# A minibinder for an Arc family DNA-binding protein from Comamonas

Target, an Arc family DNA-binding protein: METKQPQDTESRHADKYIVRFPDGMRNKLKAEAKANNRTLNAEIVARLAASLVAGSMDLSDADLKTSMEIMREEFEYGKRFARAQLLLSVYQDQALLVRRRLDRELQLAEHLKAQLDQATIHDDEAAPRIARELKDTQYWLQRTQLEYEQTQKDIADTQRELEHARQCLNNPTE
Starting binder, 72 residues: MFEKLEEKAEKIIKKFKSKLKELLKELDKLDDIEIDKELYKILLKAIKEFFKVVIALDEIIDKEFKKKLKKK

This is the structural model for those sequences.
């Protein structure tokens, strides 16, 4: 059985009601939705709309299709907004941790530079070892700096996604 | 230096991010709007608590790093 496509039934219009179906009616509606190539929710709404047109309401098939497309878009942008909020939180905390590691590596490099200067002045046998440690630290510093830059890019990209999703939720025809 | 502890923290963060992305893919399959909102609230809270622990560990690393530099 095909997976139903997600639908956001409410962002501004609270038209939700819990309906209890008797005697396997839900399964019959699922079969009809599959036959009509649409979700269970879309099948239910279409049948209710048809019933209302027969009575006193004038809803066209085009109006119903447009309403379902709007609800689908609102659901998708709502998920994108929530996902962006989660990822932004992760990237911001990651950036904090990477920044602190960068600061430690900067401090270590300055410490090793001072040690190397003293070892060189005193012709200390440790000078070659200190020089290698400094070179290794400078390599890690460069890598960590690139990681920090990547985290800043991820934050900016996620902030743009968050703002785009917010705008689409407020203006669903865009 | 304190490379072992930093390496473990990095591995934990990577694993957390990977599992979070897997969970987000599973959440995309849900079509119940009310469940999705509640699950995202729970996930955000869990993320904040996880990073409180990781940041606390990093504060310990920072203190030991500063102590080692001062002893020289």
């Amino acid at each position: 059985m095909e997976t139903k496509q997600p639908q956001d039934t409410e962002s501004r219009h609270a038209d939700k009601y819990i309906v209890r179906f008797p005697d396997g009616m839900r399964n019959k509606l699922k079969a009809e939705a599959k036959a009509n190539n649409r979700t269970l929710n879309a099948e239910i709404v279409a049948r209710l709309a048809a019933s209302l047109v027969a009575g006193s309401m004038d809803l066209s098939d085009a109006d119903l299709k447009t309403s379902m497309e709007i609800m689908r878009e609102e659901f998708e942008y709502g998920k994108r907004f929530a996902r962006a909020q989660l990822l932004l939180s992760v990237y911001q905390d990651q950036a904090l941790l990477v920044r602190r590691r960068l600061d430690r590596e900067l401090q270590l490099a300055e410490h090793l530079k001072a040690q190397l200067d003293q070892a060189t002045i005193h012709d200390d046998e440790a000078a070659p070892r200190i020089a290698r440690e400094l070179k290794d630290t400078q390599y890690w510093l460069q890598r960590t700096q690139l990681e920090y830059e990547q985290t800043q890019k991820d934050i900016a990209d996620t902030q743009r996604e968050l703002e785009h999703a917010r705008q689409c939720l407020n203006n669903p025809t865009e | 230096m304190f490379e072992k502890l930093e390496e473990k923290a990095e591995k934990i963060i990577k694993k957390f991010k990977s599992k979070l992305k897997e969970l987000l893919k599973e959440l995309d399959k849900l079509d119940d709007i009310e469940i999705d909102k509640e699950l995202y609230k729970i996930l955000l809270k869990a993320i904040k608590e996880f990073f409180k622990v990781v940041i606390a560990l990093d504060e310990i690393i920072d203190k030991e790093f500063k102590k080692k530099l001062k002893k020289k």

Every structure and binding outcome below is estimated by computer from predicted interfaces; nothing has been measured.

1. The baseline is the starting design. The first mutant carries two swaps, M1W and F65E. M1, in the loop at the start of the chain, only grazes the target's L108. F65, on helix 2, lies against the target's R104, Q107 and L108. What happens when the tip gains a large ring and helix 2 trades its ring for a negative charge?
Prediction: the modelled interaction gets much weaker, and the baseline stays. Neither new side chain can be placed against the target with confidence. A likely reason is the loss of F65's greasy surface beside L108, though the two swaps are not separated.

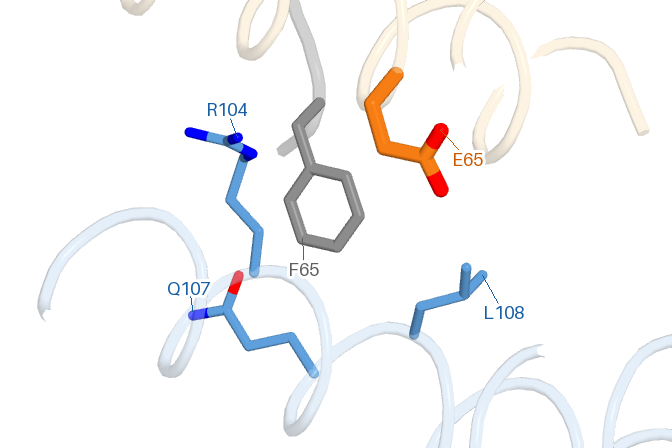
Binder swap F65E in close-up, with the old side chain gray, the new one orange and the target's R104, Q107 and L108 blue. Throughout, dashed lines are the polar contacts of just the one model drawn; some don't hold up in repeat predictions, and the text doesn't count them.

2. This mutant makes one swap near the end of helix 2, L69Y. In the baseline, L69 rests on the target's H111. Does a larger, aromatic side chain with a hydroxyl do better there?
Prediction: affinity is essentially unchanged, so L69 stays. Y69 keeps H111 and also reaches the target's L108. Both side chains offer nonpolar surface, which may be why the position tolerates either.

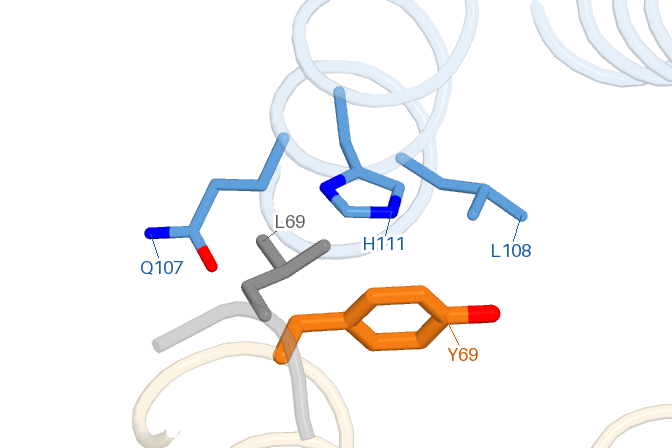
Binder swap L69Y beside the target's Q107, L108 and H111.

3. Two acids on helix 2 change together: D58G and D62Y. D58 touches the target's L97 and R100 and forms salt bridges with R100 and R104; D62 forms another with R104. Can the design manage without these two negative charges?
Prediction: this is expected to be a much weaker binder, and both acids are kept. Neither G58 nor Y62 has a reliable contact. The probable cause is that the target's arginines lose their opposite charges, but the pair doesn't show which acid matters more.

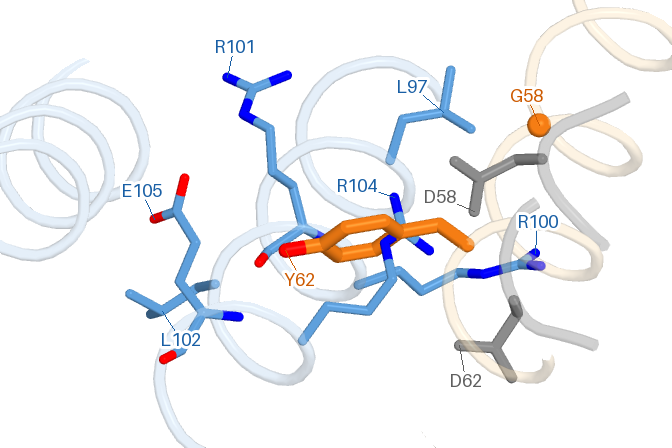
Binder swaps D58G and D62Y laid onto the earlier pose, near the target's L97, R100, R101, L102, R104 and E105.

4. The swap is F51E, in the middle of helix 2. F51 sits against the target's V90, D93 and L97. Would a charged side chain serve as well as the ring?
Prediction: predicted affinity decreases sharply, and F51 remains. E51 touches only D93, which is also negative, and nearby I55 loses L97. I13, F16 and L20 on helix 1 pick up contacts with L97, V90 and L86, evidently without making up the difference. Like charges meeting where a greasy contact used to be would explain the drop.

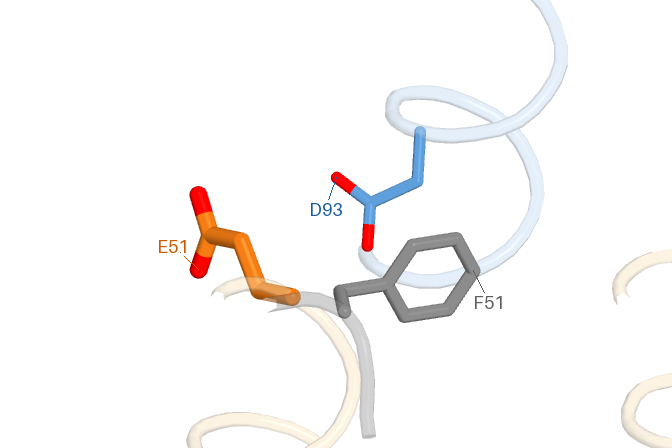
Binder swap F51E beside the target's D93, with the old binder laid onto the new pose.

5. L30V falls in the loop between the helices, where L30 just brushes the target's F75. Valine is smaller and still greasy. Is anything gained by trimming here?
Prediction: the modelled interaction gets stronger, and V30 joins the baseline. The backbone at V30 now hydrogen-bonds to the target's K79, as does the backbone at L27. L20 and L24 gain contact with L86, while L44 loses L86 and I61 loses R104. Perhaps the smaller side chain lets the loop settle closer to K79.

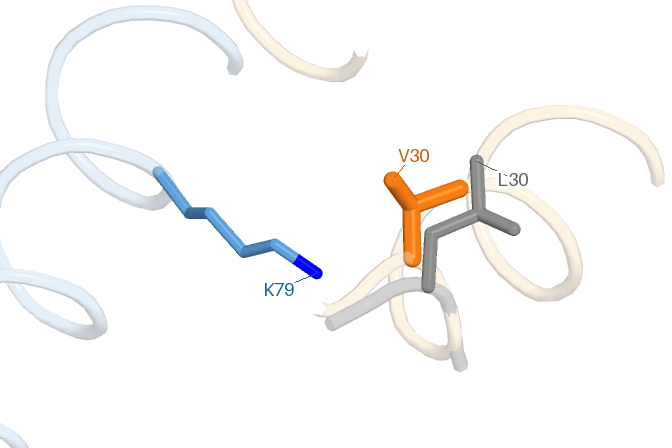
Binder swap L30V near the target's K79, with the old binder laid onto the new pose.

6. Two conservative swaps come together: E6D on helix 1 and I33L at the start of helix 2. E6 pairs with the target's R104, and I33 packs against F75. Does shortening the acid or reshaping the greasy side chain matter?
Prediction: no real change, so E6 and I33 stay. D6 keeps the salt bridge with R104 and touches R101, and L33 still covers F75. Charge and greasiness are both preserved, which probably accounts for the result.

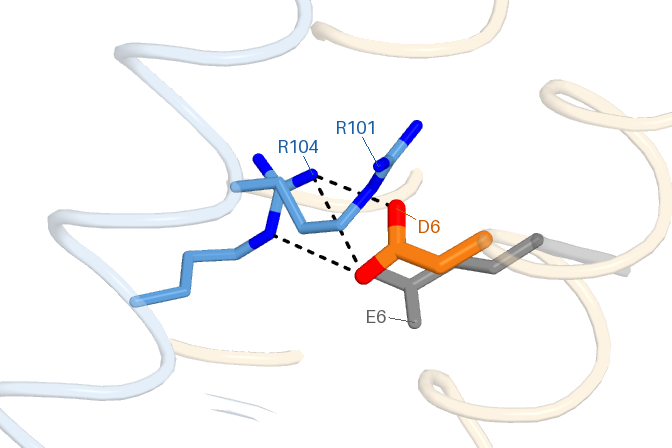
Binder swap E6D facing the target's R101 and R104.

7. This mutant pairs D32Q, at the loop, with F51H on helix 2. D32 barely meets the target's F75; F51 covers V90, D93 and L97. Could histidine, a polar ring, stand in for phenylalanine?
Prediction: it is expected to be a much weaker binder, and neither swap is kept. H51 gains a hydrogen bond to D93 but gives up V90 and L97, while Q32 touches F75 as lightly as before. The lost greasy contact is the likelier culprit, though D32Q cannot be ruled out.

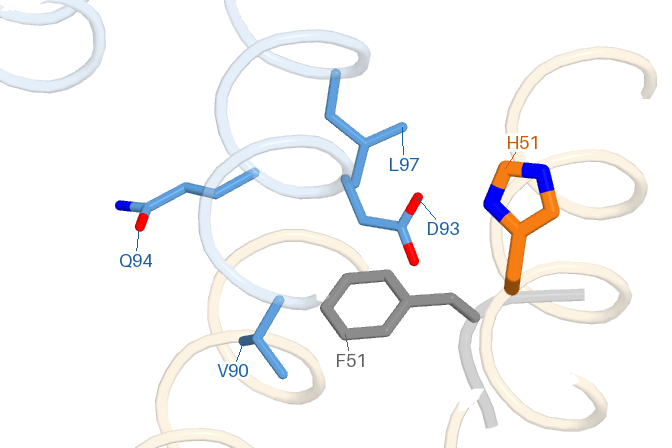
Binder swap F51H among the target's V90, D93, Q94 and L97.

8. Two more helix 2 positions change: V54M and K66Q. V54 packs on the target's L97, while K66 has no steady partner. What might a longer greasy side chain and an uncharged polar one bring?
Prediction: predicted affinity increases, and both swaps enter the baseline. Q66 forms a hydrogen bond with the target's Q107, a plausible source of the gain. M54 actually touches L97 less than V54 did, so its share is unclear.

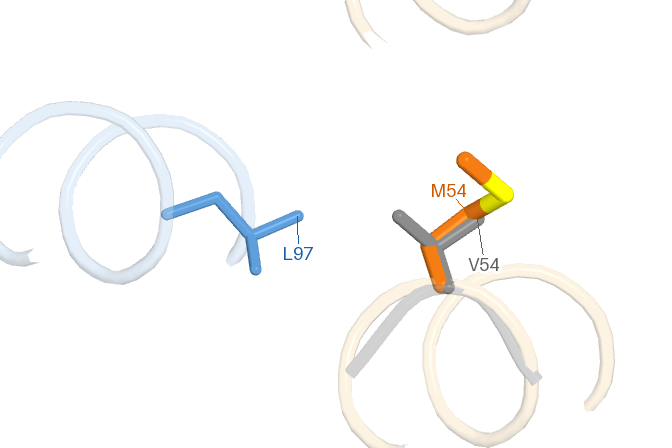
Binder swap V54M near the target's L97, with the old binder laid onto the new pose.

9. E3W sits in the loop before helix 1. E3 comes only lightly near the target's W140. Would a second tryptophan make a useful partner?
Prediction: the modelled interaction holds level, and E3 stays. W3 does settle against W140, as two aromatic side chains might, yet the extra contact brings no visible benefit. It may simply lie too far out to count for much.

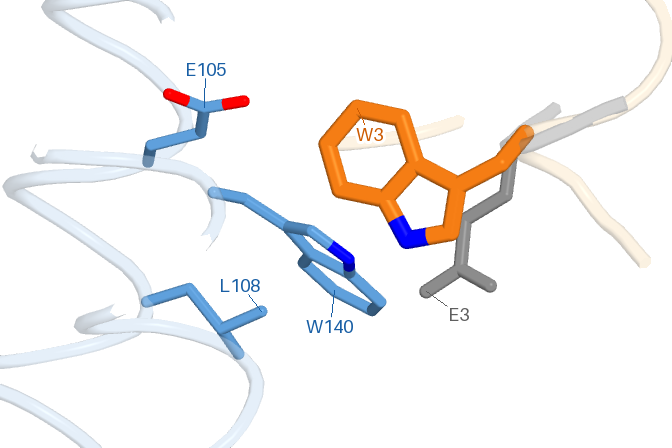
Binder swap E3W near the target's E105, L108 and W140.

10. The swaps are D31M, in the loop, and D36R, on helix 2. D31 brushes the target's K34, T39, L40 and F75. D36 packs on F75 and K79 and forms a salt bridge with K79. What does reversing that charge do?
Prediction: affinity stays about the same, and the baseline keeps both aspartates. R36 still covers F75 and K79 but now sets positive against positive, and the backbone hydrogen bonds from L27 and V30 to K79 disappear. These contacts would suggest a loss, so they don't explain the result.

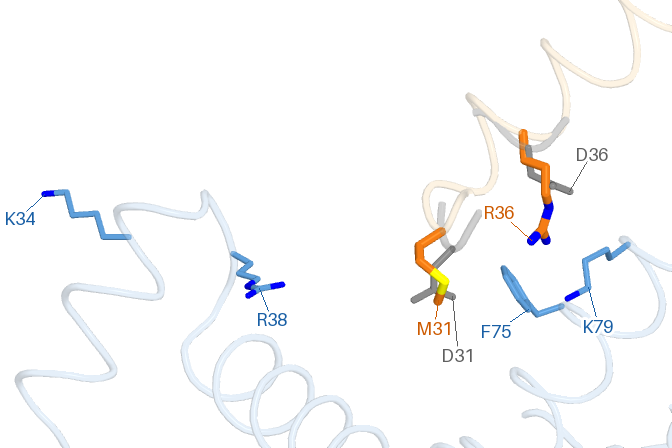
Binder swaps D31M and D36R near the target's K34, R38, F75 and K79.

11. E6A on helix 1 is combined with E59D on helix 2. E6 forms salt bridges with the target's R101 and R104; E59 hardly meets R100. Can one acid be given up while another is shortened?
Prediction: little or no difference, so both glutamates remain. A6 touches nothing steadily, but D59 forms a salt bridge with R100. One new charge pair may offset the lost ones, although the mutant cannot prove it.

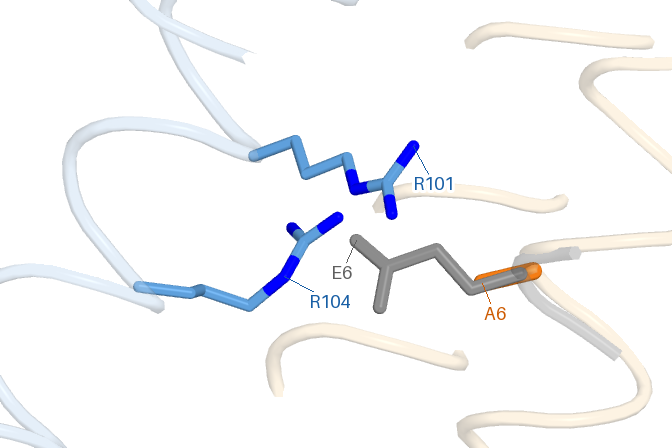
Binder swap E6A facing the target's R101 and R104.

12. Two helix 1 swaps, E10I and K17W, replace charged side chains with greasy ones. E10 forms salt bridges with the target's R101 and R143 but sits near the like-charged E147. K17 packs on V90 and Q94 and hydrogen-bonds to Q94. Is the trade worthwhile?
Prediction: this is expected to be a stronger binder, and both swaps are carried forward. W17 keeps the Q94 bond and spreads over L87, V90 and Y91, while I10 still packs on R101. The broad aromatic surface of W17 is a likely contributor, but the swaps were not tried apart.

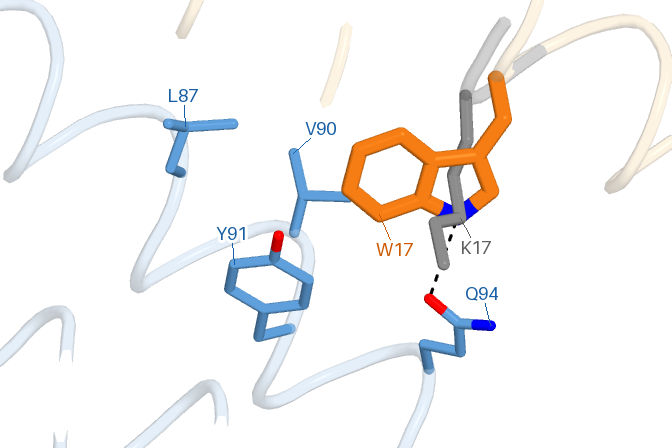
Binder swap K17W among the target's L87, V90, Y91 and Q94.

13. I55F is a single swap on helix 2, where I55 packs on the target's L96 and L97. Is there a benefit to a bigger greasy side chain?
Prediction: affinity barely moves, and I55 is retained. F55 holds both leucines and adds D93. Elsewhere, K48 gains a hydrogen bond to S89 and I61 touches R104. Since both side chains are nonpolar, the leucines are probably served equally well.

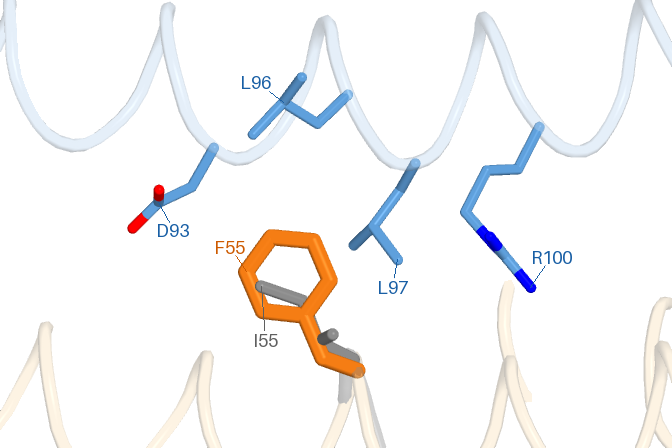
Binder swap I55F near the target's D93, L96, L97 and R100.

14. E6L returns to helix 1, alone. E6 packs on the target's R101 and pairs with R104. What if a greasy side chain of similar length replaces the acid?
Prediction: the modelled interaction gets much weaker, and E6 stays. L6 finds no steady contact, and I10 loses R101. A greasy side chain cannot pair with arginine, which may be part of the reason; yet E6A, tried with E59D, cost little, so the lost charge is not a complete explanation.

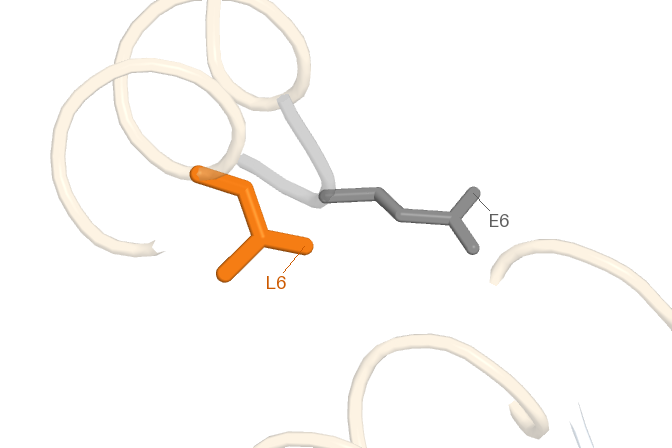
Binder swap E6L, with the old binder laid onto the new pose and no target residue close enough to be drawn.

15. E6L appears again, now with Y40F on helix 2. Y40 packs on the target's A82, R83 and L86, and phenylalanine differs only by lacking the hydroxyl. Does this companion change the picture?
Prediction: predicted affinity decreases greatly, and the baseline is untouched. F40 keeps all three contacts, but the binder shifts, and F16 and L20 lose V90 and L86. Since E6L alone does similar damage, it may account for most of the drop; the effect of Y40F stays unknown.

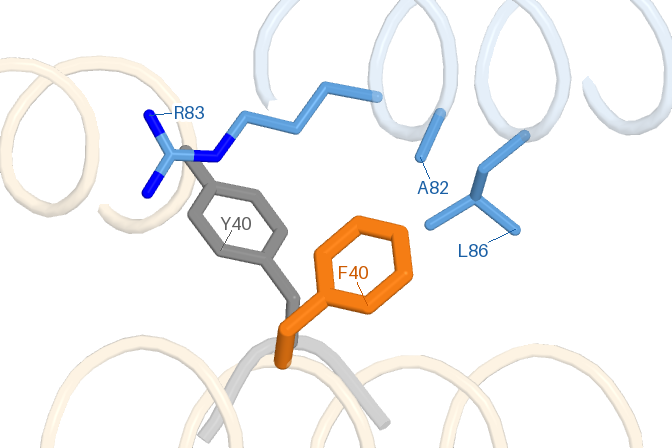
Binder swap Y40F beside the target's A82, R83 and L86, with the old binder laid onto the new pose.

16. L24W, on helix 1, is paired with E34F, on helix 2. L24 packs on the target's R83, and E34 just grazes R26. Do two large aromatic side chains help here?
Prediction: a much weaker binder is expected, and neither swap is adopted. W24 reaches both R83 and L86, but F34 touches nothing steadily. The binder shifts, F16 loses V90, and W17 loses its contact and hydrogen bond with Q94. Crowding by the added bulk is one possible cause, and the pair hides which swap is responsible.

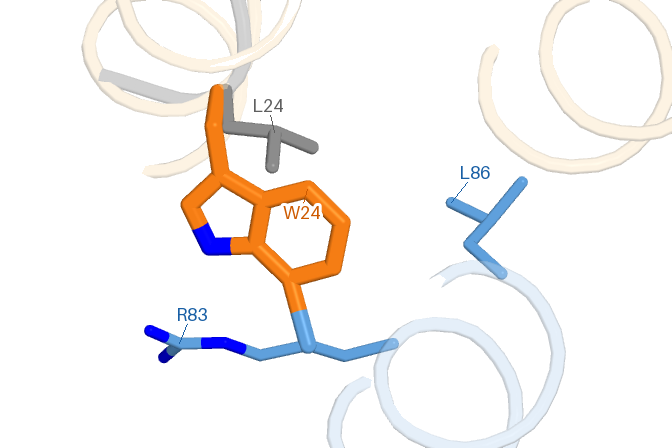
Binder swap L24W near the target's R83 and L86, with the old binder laid onto the new pose.

The best design overall is the baseline that came out of mutant 12, carrying L30V, V54M, K66Q, E10I and K17W. It is predicted to bind far more strongly than the starting design.

Final binder: MFEKLEEKAIKIIKKFWSKLKELLKELDKVDDIEIDKELYKILLKAIKEFFKVMIALDEIIDKEFQKKLKKK

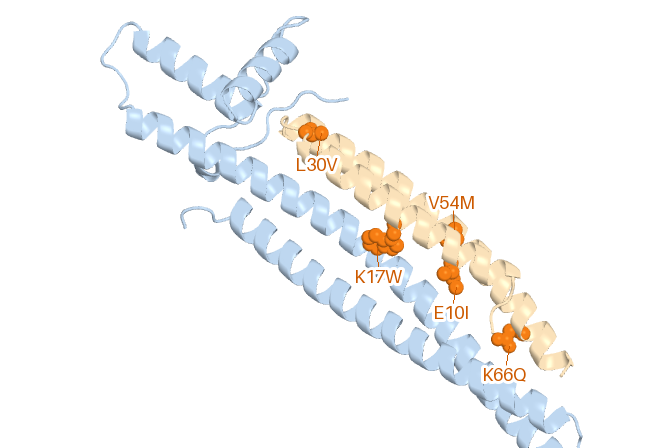
The whole final complex, with the target pale blue, the binder pale orange and the side chains that differ from the start as orange spheres.

What does this target want from a binder? The predictions favor a greasy stripe flanked by negative charge. On helix 2, position 51 wants a nonpolar ring against V90 and L97: glutamate fails there alone, and histidine fails alongside D32Q. F65 looks similarly valuable beside L108, though its test included M1W. Positions 55 and 69 accept either an aliphatic or an aromatic side chain.

The target's R100, R101 and R104 favor acids. D58 and D62 are best kept, at least as a pair. At position 6, glutamate is a sound choice and aspartate seems tolerated; leucine is the one to avoid, while alanine has passed only with E59D beside it.

On helix 1, tryptophan at 17 and isoleucine at 10 are favored together, as are methionine at 54 and glutamine at 66 on helix 2. Valine suits loop position 30, near K79. More bulk is not always better: W3 adds nothing clear, and W24 with F34 goes badly. Above all, avoid putting charge into the greasy center or stripping acids from the arginines, and test paired swaps singly before crediting either one.